The binder covers a patch of a DUF5615 domain-containing protein from Alphaproteobacteria, made up of an arginine-rich strand, a neighbouring helix and the loop that follows that helix. All structures here are computer models, and the effects on binding are predicted by evaluating those models, not measured.

Target sequence: MRFLADECCPKAVVDRLRADGHDVRYAAETDHRAADEDLLRVANAEDRFIVTEDFDFGDMLIRDRLPAVGAIILYLPKLDPQERAARLAVVLAEPGFDPRGALAIVESRRVRQRKLEWS

Starting binder: KRFRFEAEYDPEFEQIIYYAYYRDKKTGKESVVEVTVNEEGILFFKEDGPFDILDELEEELLEFIRSLQ

This is the structural model for those sequences.
């Protein structure tokens, strides 16, 4: 998959995604002062899913109805960064998991999705 | 009690899909959410479900699964 990870995303998560063969653009490396809206525009132009720990991204997609390829919010406050990376890898490997056109929230015992509507 | 469950086998992904039916308090209509459970016990919801009662859904789903065994 192709991802854009914002500055809030732990480096361990980005490293694991790259190790598993995903194409990851990491804002801490290239876009460290970009506004969230600018990151979203880059993600859409490059066909990338957003990966973040910041629920403000969710507000942009749900409340403000800004278009997105899809987004994944990691909400794993009791896990360390390497454990968060491992959990996301398990979720991405699950048959039938497809966050395209959706906001997915990854929690410790569940993954929930909300279909995005920008019309 | 809050949910009625049905199970269906999905041959494409070789997994069981659980359908949780509940009554939407605002519309009075029956609504449905699909959920799958992986080998680690992680619940995967495929759509925007009844988020205010997800813990109750999870509890009743686990009871339903146990009753099938």

The binder's fourth strand pairs, backbone to backbone, with the target stretch from Arg109 to Gln113. Acidic residues on its helix meet target arginines, while binder Phe13 and Phe44 cover the target's loop and helix. Every substitution is in the binder, and each mutant is built from and compared with the incumbent, the best design so far.

## Mutant 1: position 47

After Glu47Arg, does predicted binding go down? Yes, sharply. Binder Glu47, on the fourth strand, only grazes target Gln113, yet with arginine there the model finds no reliable placement for the binder. So light a contact does not explain so large a loss. The starting design remains the incumbent.

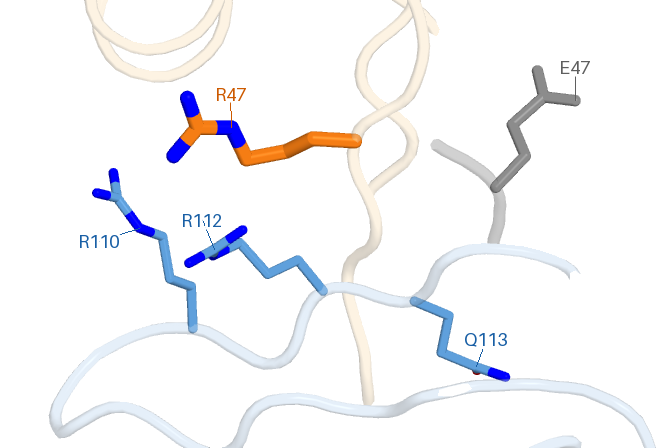
Glu47Arg laid onto the incumbent's pose near target Arg110, Arg112 and Gln113, with the old side chain gray, the new one orange and target residues blue. Throughout, dashed lines are the polar contacts of just the one model drawn; the discussion ignores those that don't recur across predictions.

## Mutant 2: position 51

What does Phe51Tyr do to the modelled interaction? Nothing notable; it holds. On the binder's helix, Phe51 rests against target Arg112. Tyrosine keeps that contact, reaches Arg114 and hydrogen-bonds to the backbone of Gln113. Either ring seems to suit these arginines, but the extra contacts bring no clear gain, and Phe51 stays.

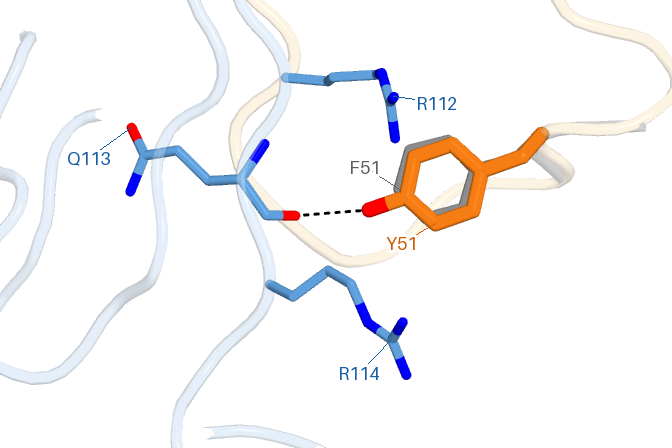
Phe51Tyr with target Arg112, Gln113 and Arg114.

## Mutant 3: positions 43 and 51

Should we expect Leu43Tyr + Phe51Asn to leave binding intact, or change it? Change it, much for the worse. Binder Leu43 forms backbone hydrogen bonds with target Arg109 and Val111 and lies against Arg110, while Phe51 covers Arg112. The mutant has no convincing docked arrangement and is dropped. Tyrosine may crowd the paired strands, or asparagine may cover Arg112 poorly; the two effects cannot be separated.

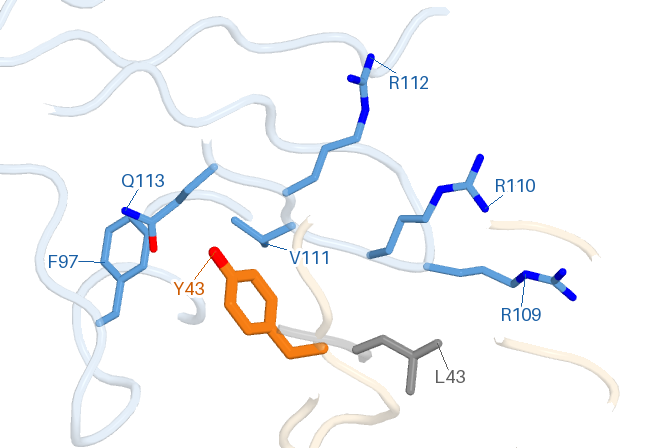
Leu43Tyr laid onto the incumbent's pose, with target Phe97 and Arg109 through Gln113.

## Mutant 4: positions 42 and 44

Does Ile42Leu + Phe44Ala lower predicted binding? Yes, by a wide margin. On the pairing strand, binder Ile42 touches target Arg87 and Arg110, and Phe44 nestles among Val91, Glu94, Phe97 and Val111. The mutant cannot be placed with confidence and is discarded. Removing a ring from that largely hydrophobic site is a plausible cause, though leucine may contribute.

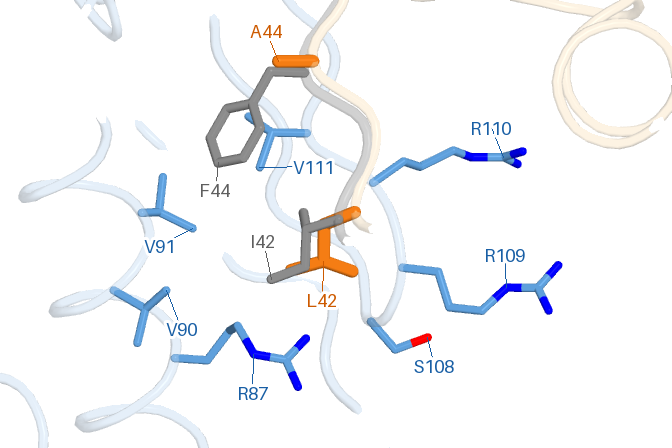
Ile42Leu + Phe44Ala laid onto the incumbent's pose, with target Arg87, Val90, Val91 and Ser108 through Val111.

## Mutant 5: position 47

How does Glu47Lys affect the computed interaction? It holds about level. Lysine brushes target Gln113, just as glutamate does. Since lysine is also positive, charge alone is unlikely to explain the earlier arginine result. The incumbent keeps Glu47.

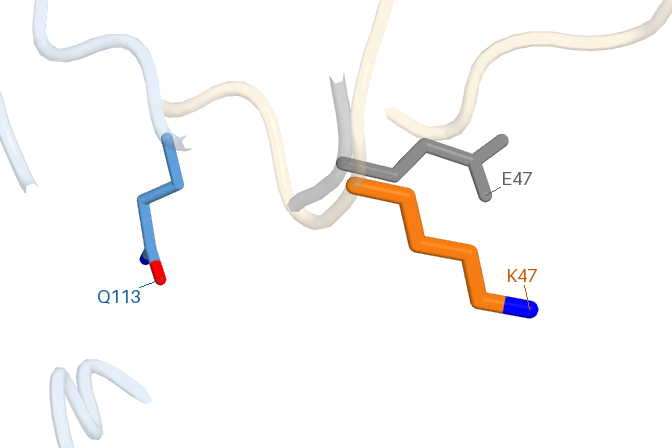
Glu47Lys beside target Gln113.

## Mutant 6: position 45

Is Phe45Trp expected to leave binding intact, or change it? Change it, for the better. Like phenylalanine, tryptophan on the pairing strand lies against target Arg110 and Arg112 and makes a backbone hydrogen bond with Val111. A broader ring could cover the arginines more fully, but no new contact accounts for the gain, and binder Glu58 loses its salt bridge to target Arg109. This mutant becomes the incumbent.

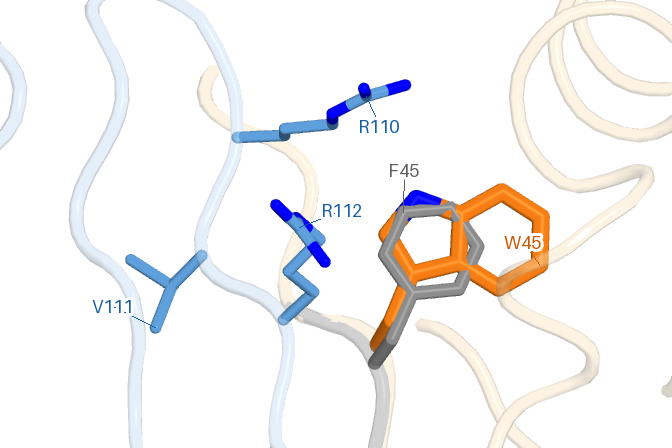
Phe45Trp with target Arg110, Val111 and Arg112.

## Mutant 7: position 15

With Gln15Arg, does predicted binding fall? No, it rises. Gln15, on the binder's second strand, scarcely reaches target Glu94. Arginine forms a salt bridge with it and hydrogen-bonds to the backbone of Pro95, so its length and charge appear well matched to this loop. The model also gains a backbone bond from binder Trp45 to target Gln113 and a salt bridge from binder Asp48 to target Arg114. Arg15 is carried forward.

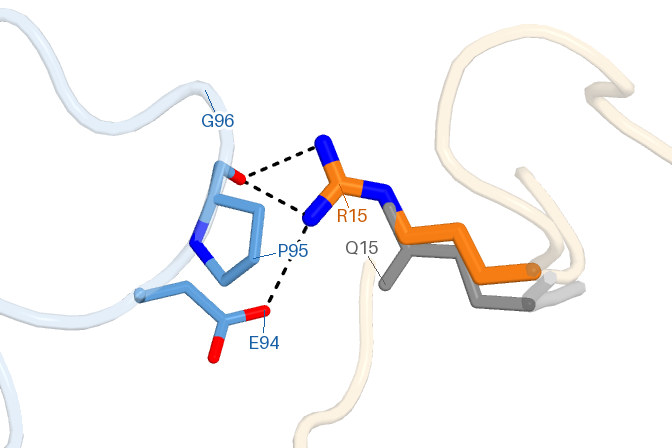
Gln15Arg with target Glu94, Pro95 and Gly96.

## Mutant 8: positions 40 and 54

What does Glu40Leu + Leu54Ile do to the modelled interaction? It tightens it. Binder position 40, in a loop, touches target Val90 before and after, and leucine is the more natural partner for that nonpolar side chain. On the helix, Ile54 keeps leucine's contact with target Arg110 and adds Arg112. Binder Asp48 loses its bonds to target Gln113 and Arg114. Both substitutions join the incumbent, though neither can be credited individually.

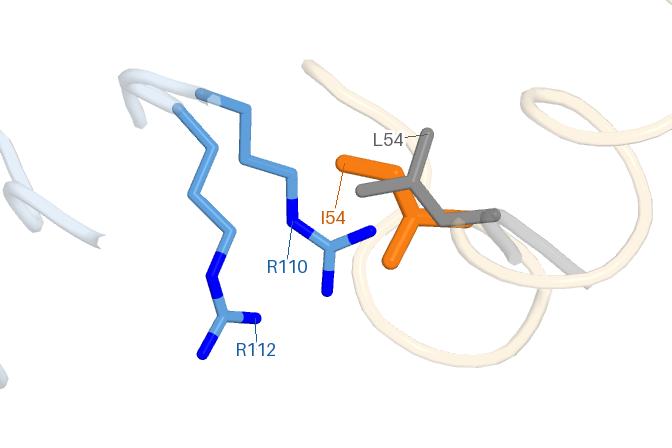
Leu54Ile with target Arg110 and Arg112.

## Mutant 9: position 42

Should we expect Ile42Trp to preserve binding, or alter it? Alter it, for the worse. Binder Ile42 sits against target Arg87 and Arg110. Tryptophan keeps Arg87 and reaches Val90, Val91 and Arg109, but leaves Arg110. Binder Leu43 and Ile54 also lose Arg110, and Leu40 loses Val90. The large ring seems to win its contacts at its neighbours' expense, so Ile42 stays.

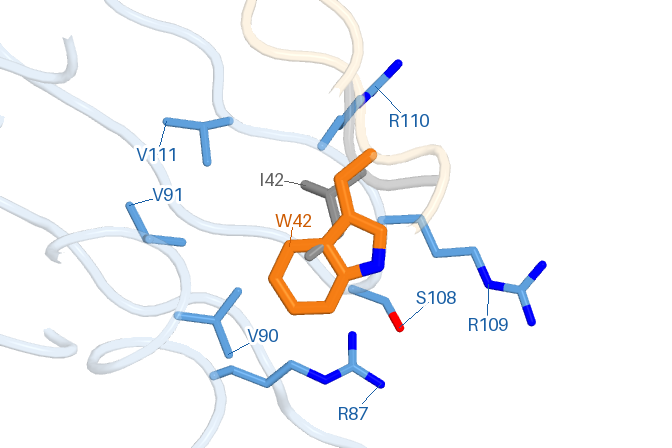
Ile42Trp with target Arg87, Val90, Val91 and Ser108 through Val111.

## Mutant 10: position 42

After Ile42Lys, is predicted binding lower? Yes, far lower. No dependable complex emerges, and the mutant is set aside. Lysine would put a positive charge where isoleucine meets target Arg87 and Arg110, and it would give up a compact, branched shape that suits strands. Either could be costly.

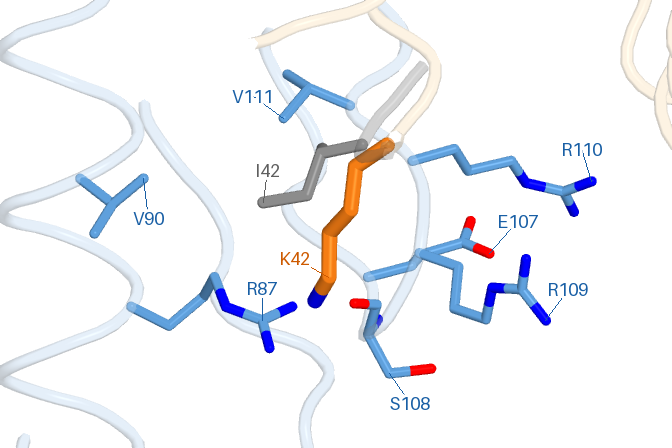
Ile42Lys laid onto the incumbent's pose, with target Arg87, Val90 and Glu107 through Val111.

## Mutant 11: position 41

How does the computed interaction respond to Gly41Ser? It loosens greatly. Binder Gly41, at the start of the pairing strand, has only a glancing contact with target Arg109, yet the serine mutant finds no settled position. The contacts offer no explanation, although glycine may allow a backbone shape that serine disfavors. Gly41 is retained.

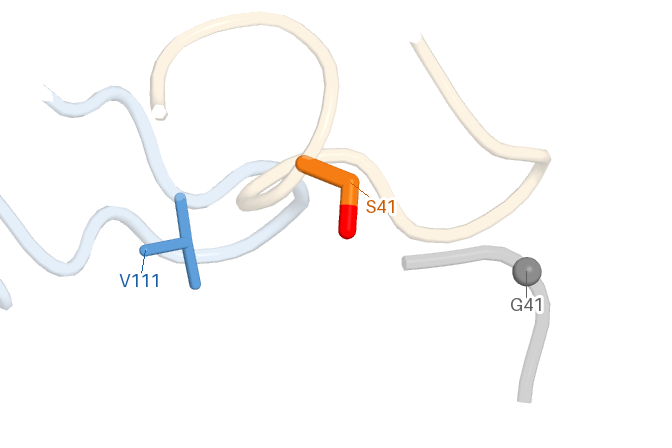
Gly41Ser laid onto the incumbent's pose, with target Val111.

## Mutant 12: positions 15 and 38

Is Arg15His + Asn38Glu predicted to leave binding intact, or change it? Change it, greatly for the worse. Binder Arg15 bonds to target Glu94 and Pro95, while Asn38, on the third strand, skims Val90 and Glu94. The mutant yields no trustworthy pose and is dropped. Taking a positive charge away from Glu94 and adding a negative one nearby could both hurt, but this pair cannot apportion the loss.

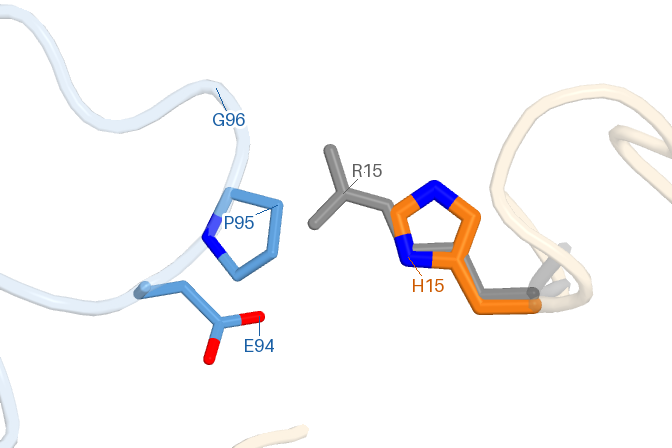
Arg15His laid onto the incumbent's pose, with target Glu94, Pro95 and Gly96.

## Mutant 13: position 45

Does Trp45Phe bring predicted binding down? No, it goes up. Both rings touch target Arg110 and Arg112, with the same backbone bonds to Val111 and Gln113. The differences lie elsewhere: binder Asn38 now contacts and hydrogen-bonds to target Glu94, and binder Glu47 meets Arg112. Meanwhile binder Phe51 leaves Arg112, and Ile54 leaves both arginines.

This reverses an earlier gain, now with Arg15, Leu40 and Ile54 present. The preferred ring may depend on its surroundings, though the contacts do not settle why. Phe45 returns to the incumbent.

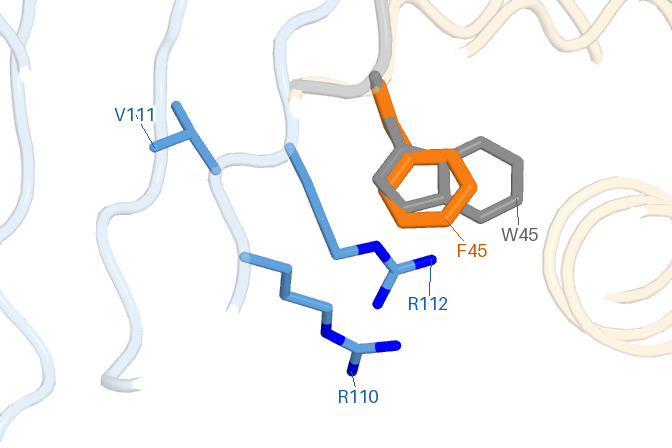
Trp45Phe with target Arg110, Val111 and Arg112.

## Mutant 14: positions 15 and 49

What does Arg15His + Gly49Leu do to the modelled interaction? It loosens it severely. Histidine only brushes target Glu94 and Pro95, without arginine's bonds. In a binder loop, Gly49 hydrogen-bonds through its backbone to target Arg114, whereas leucine makes no lasting contact. Binder Asn38 loses Glu94 and Phe45 loses its bond to Gln113, although Asp48 engages Gln113 and Arg114. Either substitution could be responsible, and neither is kept.

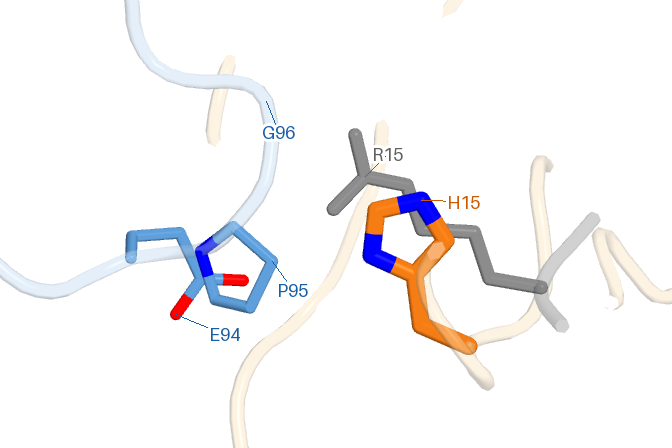
Arg15His with target Glu94, Pro95 and Gly96.

## Mutant 15: position 42

On the updated incumbent, should we expect Ile42Trp to leave binding intact, or change it? Change it, much for the worse. Tryptophan again trades target Arg110 for Arg87, Val90, Val91 and Arg109. The binder's helix gains contacts with Arg110 and Arg112, but binder Leu43 loses Arg110, Glu47 loses Arg112, and Asn38 loses its hydrogen bond to Glu94. Losses in two backgrounds suggest that the ring is too bulky here, and Ile42 stays.

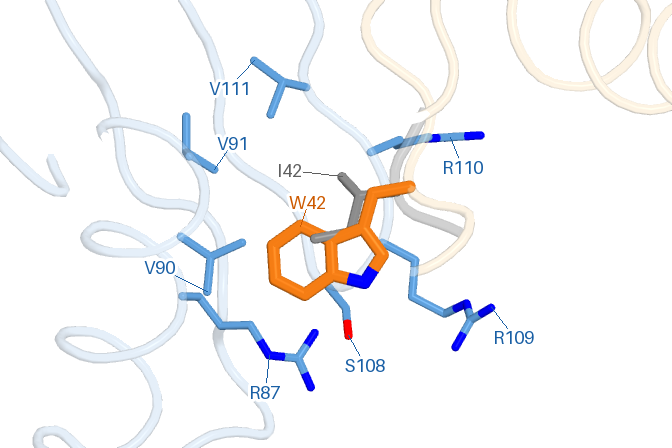
Ile42Trp with target Arg87, Val90, Val91 and Ser108 through Val111.

## Mutant 16: position 44

With Phe44Trp, does predicted binding drop? Yes, steeply. Binder Phe44 occupies the site lined by target Val91, Glu94, Phe97 and Val111, and with tryptophan the model cannot dock the binder reliably. Together with the earlier mutant containing Ala44, this suggests a site sized for phenylalanine, which is retained.

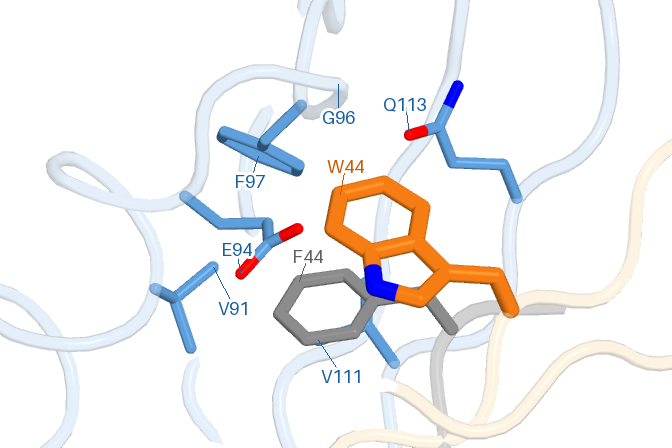
Phe44Trp laid onto the incumbent's pose, with target Val91, Glu94, Gly96, Phe97, Val111 and Gln113.

## Mutant 17: position 15

What does Arg15His alone do to the computed interaction? It loosens it greatly. Shorter and mostly uncharged, histidine loses the salt bridge to target Glu94 and the hydrogen bond to Pro95, which it now just grazes. Binder Asn38 also lets go of Glu94, and Glu47 of Arg112. New contacts from binder Asp48 to target Gln113 and Arg114 do not compensate. This substitution could therefore account for both earlier pairs containing it, leaving their other substitutions unjudged. Arg15 stays.

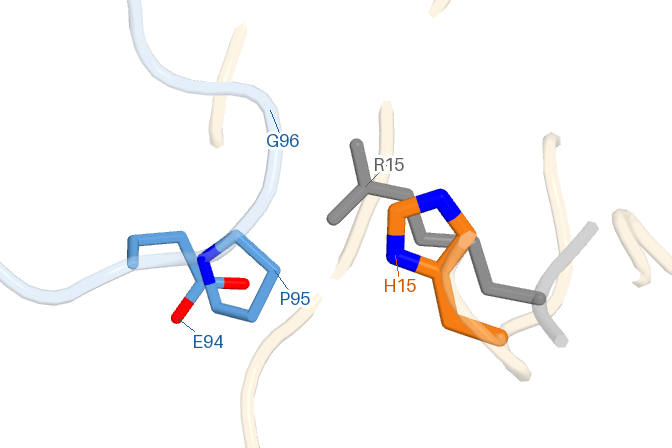
Arg15His with target Glu94, Pro95 and Gly96.

## Mutant 18: position 13

Is Phe13Thr expected to preserve binding, or change it? Change it, sharply for the worse. From a binder loop, Phe13 lies across target Pro95 and Gly96, while threonine reaches only Pro95. Binder Arg15 loses its bond to Pro95, Asn38 loses Glu94, and binder Glu39 comes close to the like-charged Glu94. Binder Asp48 and Phe51 pick up contacts with target Arg114 and Arg112, respectively. The ring probably covers this flat loop and steadies the nearby polar bonds, so Phe13 is kept.

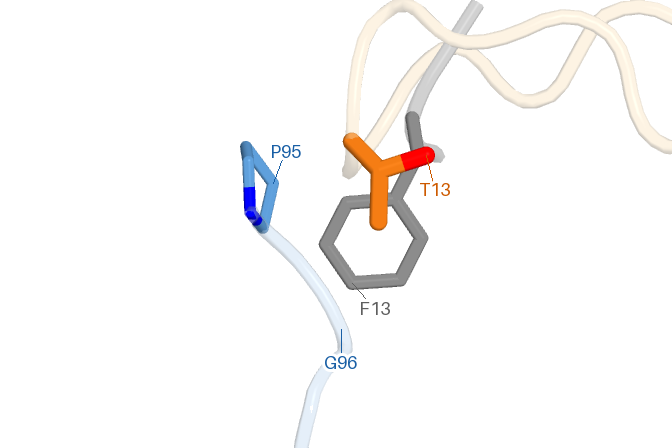
Phe13Thr with target Pro95 and Gly96.

## What this target wants

The best design overall is mutant 13, which differs from the start by Gln15Arg + Glu40Leu + Leu54Ile. Its modelled interface is confident, and it is predicted to bind far better than the starting design.

Final binder: KRFRFEAEYDPEFERIIYYAYYRDKKTGKESVVEVTVNELGILFFKEDGPFDIIDELEEELLEFIRSLQ

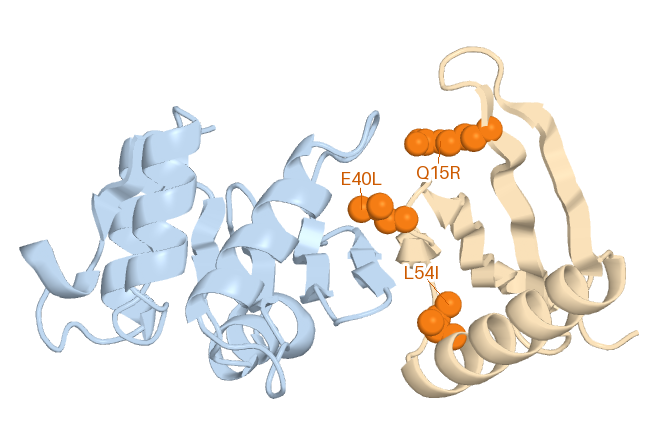
The whole final complex, with the target pale blue, the binder pale orange and the side chains that differ from the start as orange spheres.

The predictions favor a binder strand paired with the target from Arg109 to Gln113, through the backbone of binder Leu43, Phe45 and Glu47. Along it, they favor glycine at 41, compact isoleucine at 42 against target Arg110, and phenylalanine at 44 among target Val91, Phe97 and Val111. An aromatic ring suits position 45, with phenylalanine preferred in the final context.

At the target's loop, the models favor binder Phe13 over Pro95 and Gly96, and a long, positive Arg15 reaching Glu94, supported by binder Asn38. Nonpolar Leu40 and Ile54 help as a pair, although only Leu40, on target Val90, keeps a steady contact in the final model. Binder Glu47, Asp55 and Glu58 form salt bridges with the target's arginines, but the latter two are never varied, and lysine at 47 is tolerated in the starting design. So is tyrosine at 51.

The predictions argue against threonine at 13, histidine at 15, serine at 41, tryptophan or lysine at 42, tryptophan at 44 and arginine at 47. On this surface, they favor side chains that fit while preserving their neighbours' contacts over those that simply touch more of the target.